Mutating a minibinder against thioredoxin

The target is thioredoxin from Syntrophaceae: MDVNQNELRKLAVVTPGLETQSEADFRKALSGGKPMVVDFGSNSCIPCRQLRPVLQTIRKDYAGKLEVLIIDIRNNQKLAAEYQIQMIPTVVFFDPAGKEVFRHQGFMSEEKVKDQLTKMRVV

The starting binder is: EPIYFTKAAIEIIDGELMYVISLLDENGVLLAQRLFPVAEPKSKRKFKRTLKKVRKRYGHDIN

Predicted complex (target, then binder):
Amino acid sequence: MDVNQNELRKLAVVTPGLETQSEADFRKALSGGKPMVVDFGSNSCIPCRQLRPVLQTIRKDYAGKLEVLIIDIRNNQKLAAEYQIQMIPTVVFFDPAGKEVFRHQGFMSEEKVKDQLTKMRVV
Amino acid sequence: EPIYFTKAAIEIIDGELMYVISLLDENGVLLAQRLFPVAEPKSKRKFKRTLKKVRKRYGHDIN
């Protein structure tokens, strides 16, 4: 068995794709008629890692009412450029018509995410 | 109107050499980053361009 550089990073092993979505997933959700929260981030970004459990809780609490996507900008460079993502995490909020209505730069607490969703009338 | 501090460095992240731009608050809490793998061909140019934009937008450097 050949050892590659991915095996040498065993301490930081992350199951591929477990917590991230594709551009195709993003486009489908954008036209899906529900509000959406998108985290543009990276597994290598410390505050991005800190945000993921917050967004997992939001996805659970708003199941059926909200789409929550996590987009890796290293693997989705065109999409990140389209939304002018410079620093990460950047959390972008879309209404049910697919229009961006708010964005937040940096870590965003569960309380602040819920406050924004309330402003958007998402239960 | 939060006060941000920008730091730029080359670091090893998960065994990979990275250009790193970090955005911190006044208490030194890391708020955001941008990382470019040194091994990727356009990363140095992307790093320099992004750092220039971040410094212009957020202002305060710490090196």
């Amino acid at each position: 068995m050949d050892v590659n550089q991915n095996e040498l990073r065993k301490l930081a092993v992350v199951t591929p794709g477990l917590e991230t979505q594709s551009e195709a997933d993003f486009r489908k959700a954008l036209s899906g008629g529900k509000p959406m929260v998108v985290d543009f981030g990276s597994n290598s970004c410390i505050p991005c890692r800190q945000l993921r459990p917050v967004l997992q809780t939001i996805r659970k609490d708003y199941a059926g009412k909200l789409e929550v996507l996590i987009i890796d900008i290293r693997n989705n460079q065109k999409l990140a450029a389209e939304y002018q993502i410079q620093m990460i995490p950047t959390v972008v909020f879309f209404d049910p018509a697919g229009k961006e209505v708010f964005r937040h730069q940096g870590f965003m607490s569960e309380e602040k995410v819920k406050d924004q969703l309330t402003k958007m009338r998402v239960v | 109107e939060p006060i941000y501090f920008t730091k730029a460095a080359i670091e090893i992240i998960d065994g990979e050499l990275m250009y790193v731009i970090s955005l911190l608050d006044e208490n030194g809490v890391l708020l955001a980053q941008r990382l470019f793998p040194v091994a990727e061909p356009k990363s140095k140019r992307k790093f320099k361009r992004t750092l220039k934009k971040v410094r212009k937008r957020y202002g305060h450097d710490i090196n």

Every structure here is predicted and every binding outcome is inferred from those structures, with nothing measured.

Q: Binder A32 rests on target M87, and K53 grazes target Q86. Binder Q33 contacts target P47 and hydrogen-bonds to the I46 and I88 backbones, while R34 contacts target I73 and bonds to the I85 and Q86 backbones. What do A32→M, Q33→M, R34→V and K53→L do to predicted affinity?

A: They lower it sharply, so the starting binder remains the baseline. No reliable complex emerges. Changing three neighbors on the contacting strand may disrupt its fit, but no mutation can be singled out.

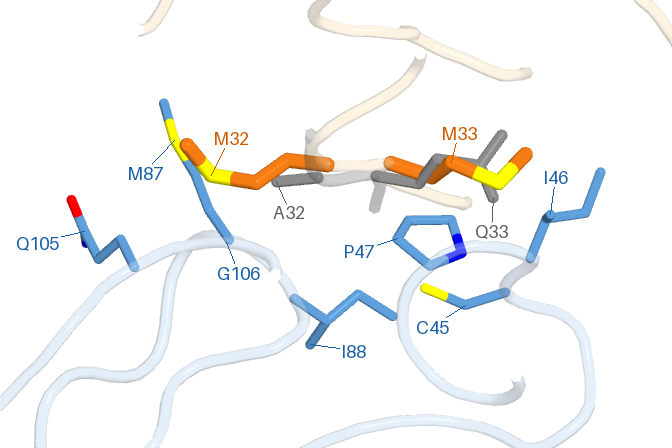
Binder Q33→M and A32→M near target I46, P47, M87 and I88, with old side chains gray, new ones orange and target residues blue. Each close-up shows one of several predicted models, with close polar atoms joined by dashes; only those that persist from model to model count as bonds in the text.

Q: Binder L35 lies against target S44 and C45. Is binding lost with L35→T?

A: No, it is predicted to be preserved, and the baseline stays. The smaller threonine makes no lasting contact, and salt bridges to target R74 disappear. New contacts, from binder Y4 to target Q105 and binder L23 to target M87, may compensate.

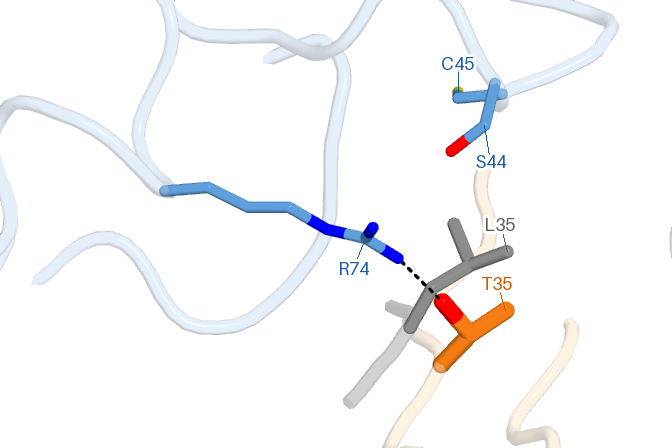
Binder L35→T beside target S44, C45 and R74.

Q: Binder T50, on the helix, only brushes target Q86. After T50→V, how well does this design bind?

A: Better than before, by prediction, and V50 joins the baseline. Valine swaps a hydroxyl for a methyl and settles against target Q86, as does binder R34, while binder Y58 hydrogen-bonds to target Q105. The less polar side chain may seat the helix more snugly.

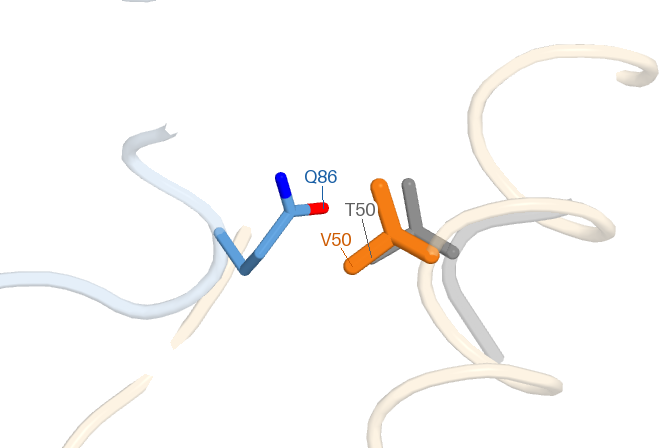
Binder T50→V beside target Q86.

Q: Binder R34 now lies along target I73, Q86 and M87, bonding to the I85 and Q86 backbones. Does the R34→V design gain or lose affinity?

A: It loses predicted affinity and is dropped. Valine still touches target Q86 and M87, but misses I73 and the backbone bonds. A short side chain without hydrogen-bond donors probably cannot do arginine's job.

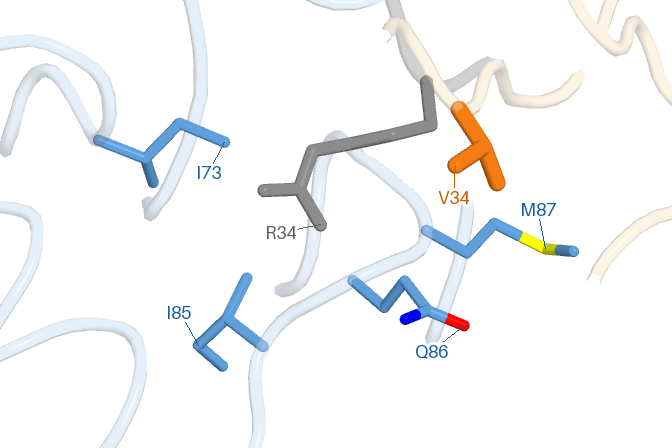
Binder R34→V among target I73, I85, Q86 and M87.

Q: Binder L24 has no lasting target contact, and V50 leans on target Q86. Might L24→F with V50→T make this a weaker binder?

A: Not weaker, just about equivalent in the prediction, so the baseline holds. F24 makes no lasting contact either, T50 only skims target Q86, and binder R34 loses its packing against target Q86 and M87. Either valine's advantage is modest or F24 offsets its removal.

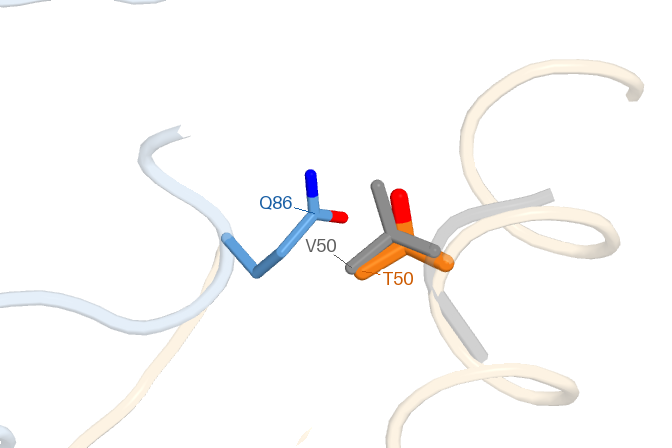
Binder V50→T beside target Q86.

Q: Binder I21 contacts target M87, L35 contacts target S44 and C45, and Q33 and R34 bond to the target's backbone. Do I21→L, Q33→K, R34→E and L35→F make the design stickier?

A: No, it is predicted to be far less sticky, and none is kept. The binder finds no convincing placement. Glutamate should suit backbone carbonyls poorly, though any of these mutations could contribute.

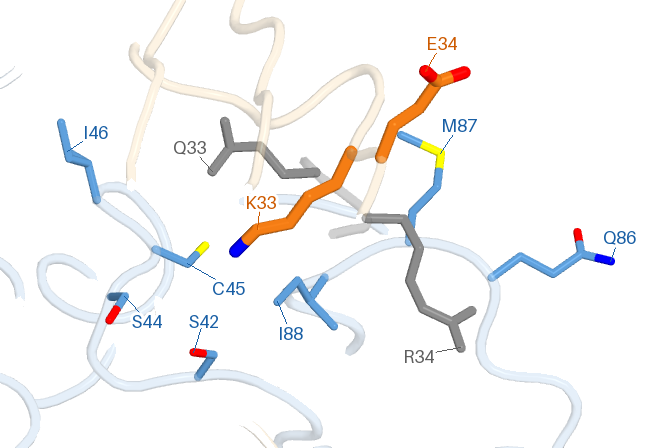
Binder Q33→K and R34→E near target C45, I46, Q86 and M87.

Q: Binder R34 reaches target I73 and the I85 and Q86 backbones. What does R34→K alone do to affinity?

A: It lowers predicted affinity greatly, and arginine stays. The complex cannot be modelled with confidence. Lysine keeps the charge, so arginine's value probably lies in its flat guanidinium group and its spread of hydrogen-bond donors.

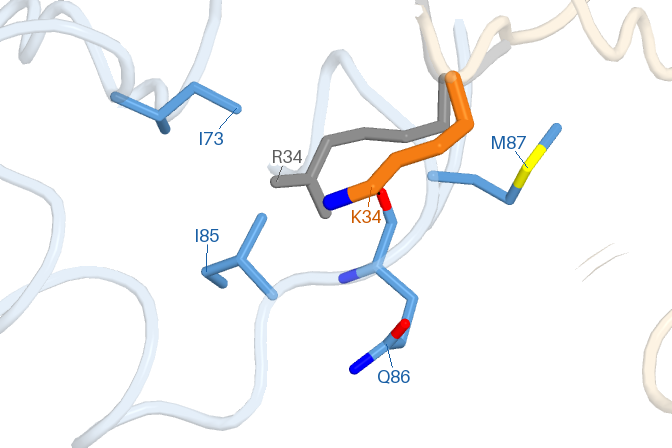
Binder R34→K among target I73, I85, Q86 and M87.

Q: Binder I21 touches target M87, L31 pairs backbones with target F107, L35 touches target S44 and C45, and E40 forms a salt bridge with target R74. Is binding lost with I21→Y, L31→M, L35→A and E40→Q?

A: Yes, predicted binding declines steeply, and the baseline stands. No dependable structure shows why. Tyrosine might crowd target M87, and glutamine cannot form the salt bridge, but the effects are inseparable.

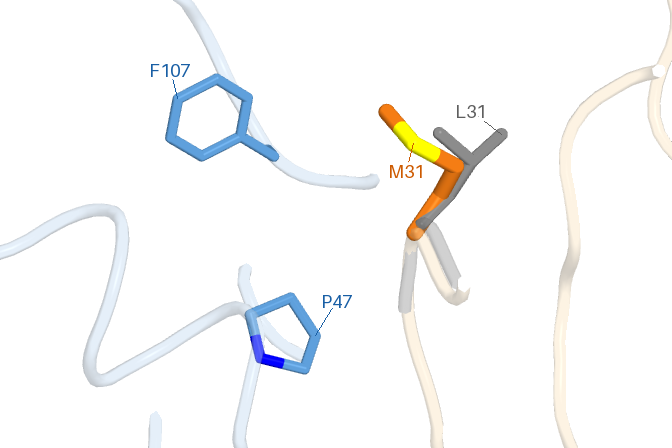
Binder L31→M near target P47 and F107.

Q: Binder L30 covers target I46 and P47, while R34 spans target I73, I85, Q86 and M87. After L30→I and R34→Q, how well does the design bind?

A: Better, the prediction says, and both enter the baseline. I30 retains target P47 alone. Q34 still touches target M87 and bonds to the Q86 backbone, so a neutral donor can apparently serve here. Binder L23 gains contact with target M87, while V50 loses target Q86. These contacts do not explain the gain, and neither mutation can claim it alone.

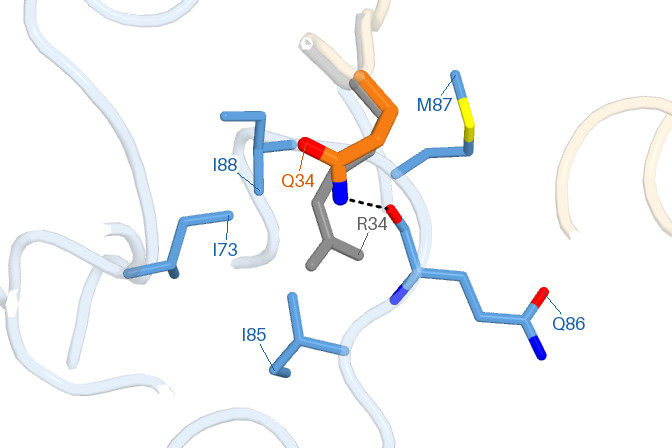
Binder R34→Q among target I73, I85, Q86, M87 and I88.

Q: Binder I21, Q34 and V54 surround target M87, and Q33 and Q34 bond to the backbones of target I46 and Q86, respectively. Does a design with I21→V, Q33→M, Q34→A and V54→L gain or lose affinity?

A: It loses a great deal of predicted affinity and is set aside. M33 keeps the backbone pairing with target I88 but not the bond to I46. A34 loses the bond to target Q86, and V21 hardly reaches target M87, although L54 does. Lost hydrogen bonds and looser packing may share the blame.

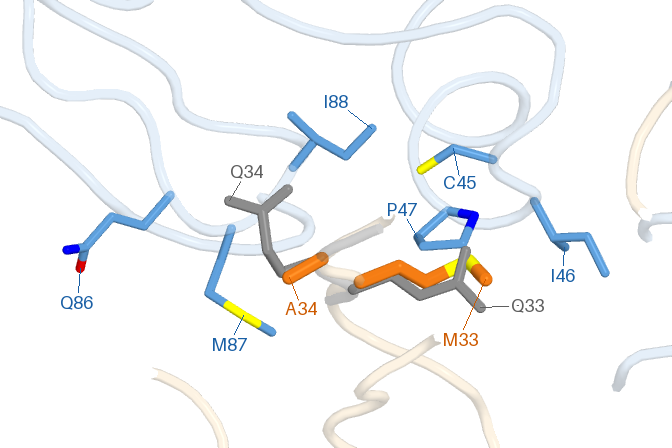
Binder Q33→M and Q34→A near target I46, P47, Q86, M87 and I88, with the old binder laid onto the new pose.

Q: Binder I13 sits against target S44. Would you expect I13→W to make a weaker binder?

A: Yes, a much weaker one is predicted, so the baseline is unchanged. Tryptophan reaches target R9 and I46 as well as S44, but binder L23 loses target M87 and binder P37 loses target R74. The bulky ring may nudge the binder out of position.

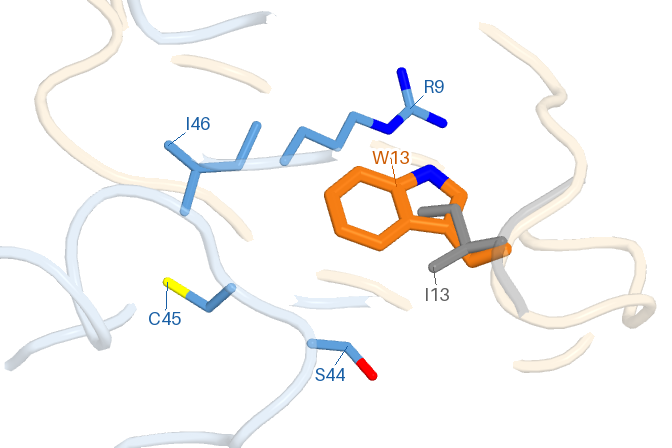
Binder I13→W near target R9, S44 and I46, with the old binder laid onto the new pose.

Q: Binder L31 and Q33 pair backbones with target F107 and I88, V50 skims target M87, and Y58 bonds to target Q105. Do L31→M, Q33→L, V50→P and Y58→K make the design stickier?

A: No, far less sticky by prediction, and all are discarded. No trustworthy complex forms. Proline may distort the helix, and leucine lacks glutamine's hydrogen-bonding amide, but neither is tested alone.

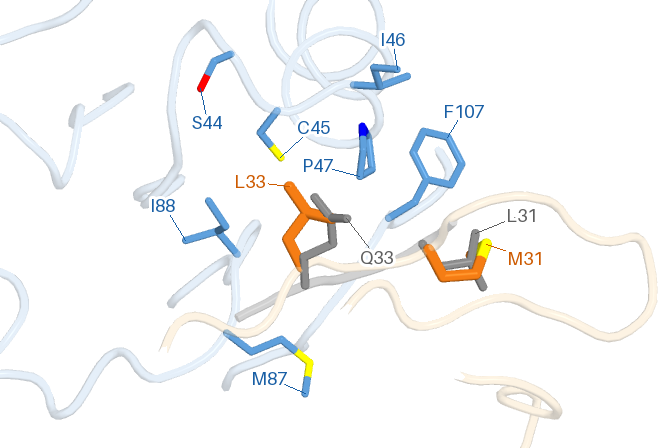
Binder Q33→L and L31→M near target I46, P47, I88 and F107.

Q: Binder I13 touches target S44, S22 has no lasting contact, Q34 meets target Q86 and M87, and L35 meets target S44 and C45. What do I13→V, S22→H, Q34→R and L35→F do to affinity?

A: They raise predicted affinity, and all four join the baseline. R34 recovers target I73 and the I85 backbone, and F35 covers target S44 and C45. V13 and H22 only graze target S44 and M87, respectively. Binder D14 now bonds to target S44, and V50 regains target Q86. Arginine's reach plausibly helps, but the credit belongs to the group.

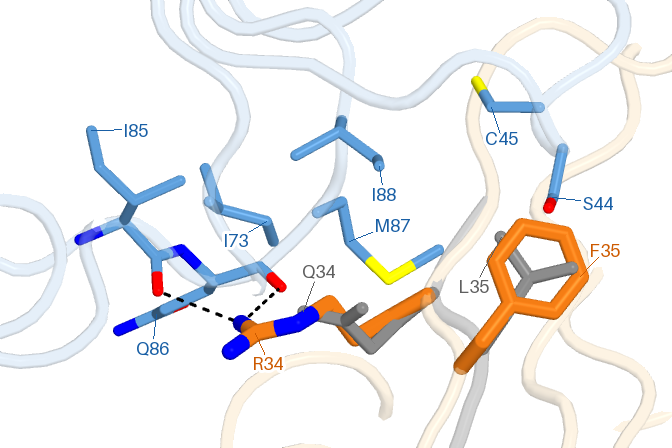
Binder Q34→R and L35→F near target S44, C45, I73, I85 and Q86.

Q: Binder V13 brushes target S44, and I21 presses on target M87. Is binding lost with V13→I and I21→K?

A: Yes, predicted binding falls drastically, and neither is retained. The binder has no reliable position. Earlier baselines carry I13, so suspicion falls on lysine, which puts a charge beside the target's hydrophobic M87.

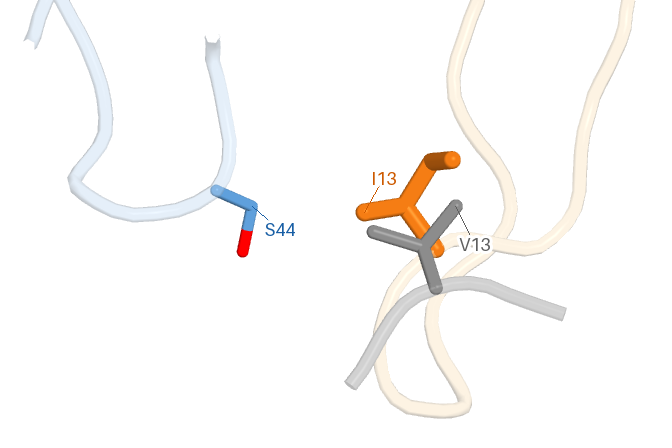
Binder V13→I beside target S44, with the variant laid onto the earlier design's pose.

Q: Binder K56, on the helix, has no lasting target contact. After K56→A, how well does the design bind?

A: About as well as before, by prediction, and the baseline keeps lysine. Alanine makes no lasting contact either, so this side chain probably matters little to the interface.

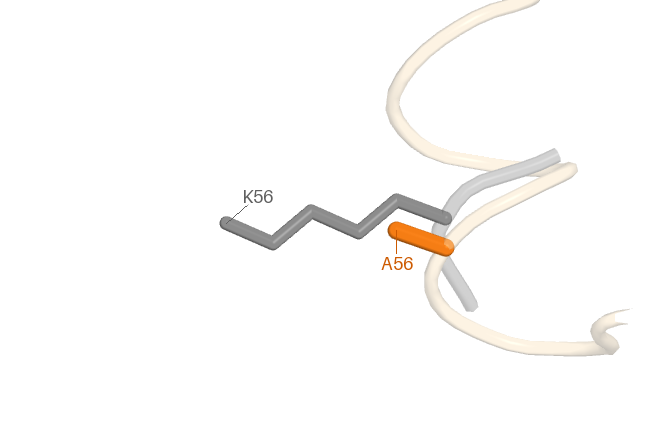
Binder K56→A, with no target residue close enough to draw.

Q: Binder V13 grazes target S44, while Q33 fits against target I46, P47 and I88. Does a design with V13→A and Q33→W gain or lose affinity?

A: It loses heavily in predicted affinity and is not kept. No credible complex results. Tryptophan may be too large for glutamine's slot, although A13 could also contribute.

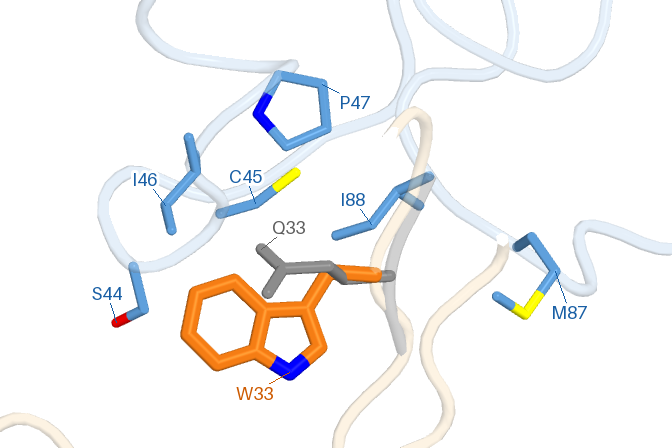
Binder Q33→W near target I46, P47, M87 and I88, with the variant laid onto the earlier design's pose.

Q: Binder L23 just reaches target M87, and R34 bonds to the backbones of target I85 and Q86. Might L23→F with R34→E make a weaker binder?

A: Yes, a weaker one is predicted, and the baseline remains. F23 packs against target M87, but binder I21 loses that contact. E34 touches target Q86 and M87 without the backbone bonds, probably because a carboxylate cannot donate to carbonyls. The salt bridge from binder E16 to target R74 also goes.

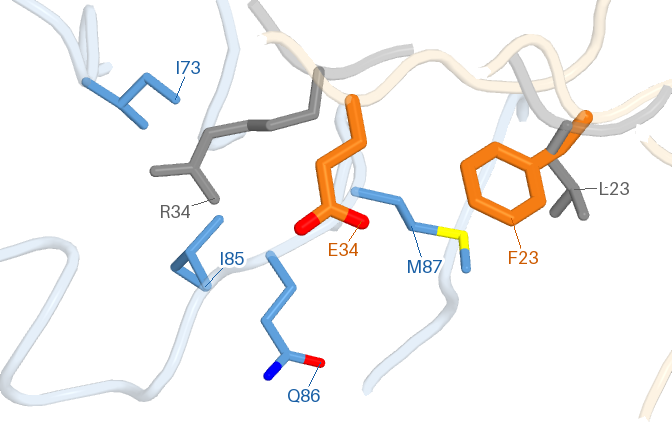
Binder R34→E and L23→F near target I73, I85, Q86 and M87.

Q: In this baseline too, binder R34 spans target I73, I85, Q86 and M87. Does R34→K make the design stickier?

A: No, much less sticky in the prediction, so arginine stays. Lysine bonds to the target's Q86 backbone but misses I85 and I73. Binder V50 and V54 lose their target contacts, and E16 loses its salt bridge. Glutamine also misses target I85 and I73 yet appears in an improved design, so these wider losses may matter.

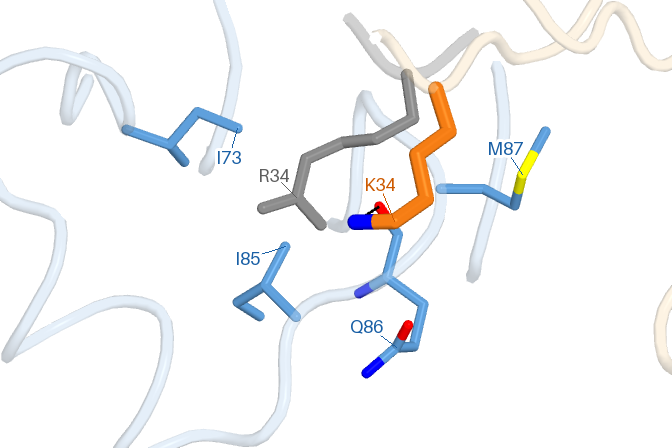
Binder R34→K among target I73, I85, Q86 and M87.

The best design carries I13→V, S22→H, L30→I, L35→F and T50→V, and is predicted to bind far better than the starting binder: EPIYFTKAAIEIVDGELMYVIHLLDENGVILAQRFFPVAEPKSKRKFKRVLKKVRKRYGHDIN

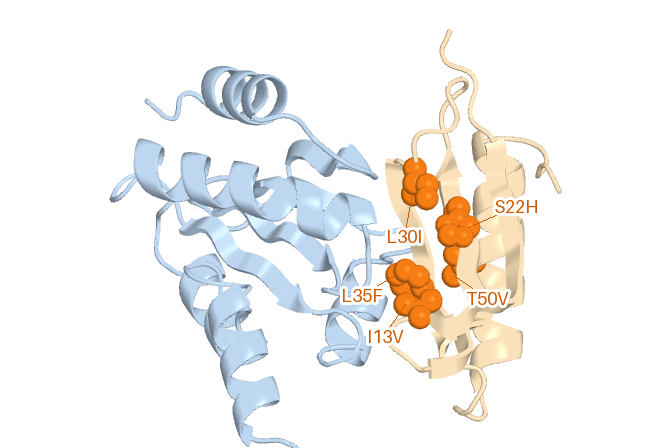
The final complex, with the target pale blue, the binder pale orange and the side chains that differ from the start as orange spheres.

The predictions favor a binder strand whose positions 31 and 33 pair backbones with target F107 and I88. They favor glutamine at 33, bonding to the target's I46 backbone, though its replacements are never tested alone. At 34 they favor arginine, which reaches the target's I85 and Q86 backbones, with glutamine workable alongside binder I30.

Around that strand, the favored design is largely hydrophobic: binder I21, A32 and V54 meet target M87, V50 meets target Q86, I30 meets target P47, and F35 covers target S44 and C45. At the edges, binder E16 and E40 pair with target R74, while binder D14 and Y58 hydrogen-bond to target S44 and Q105. The predictions argue against lysine or valine at binder position 34 and tryptophan at 13. Less directly, they discourage glutamate at 34, lysine at 21 and replacing Q33.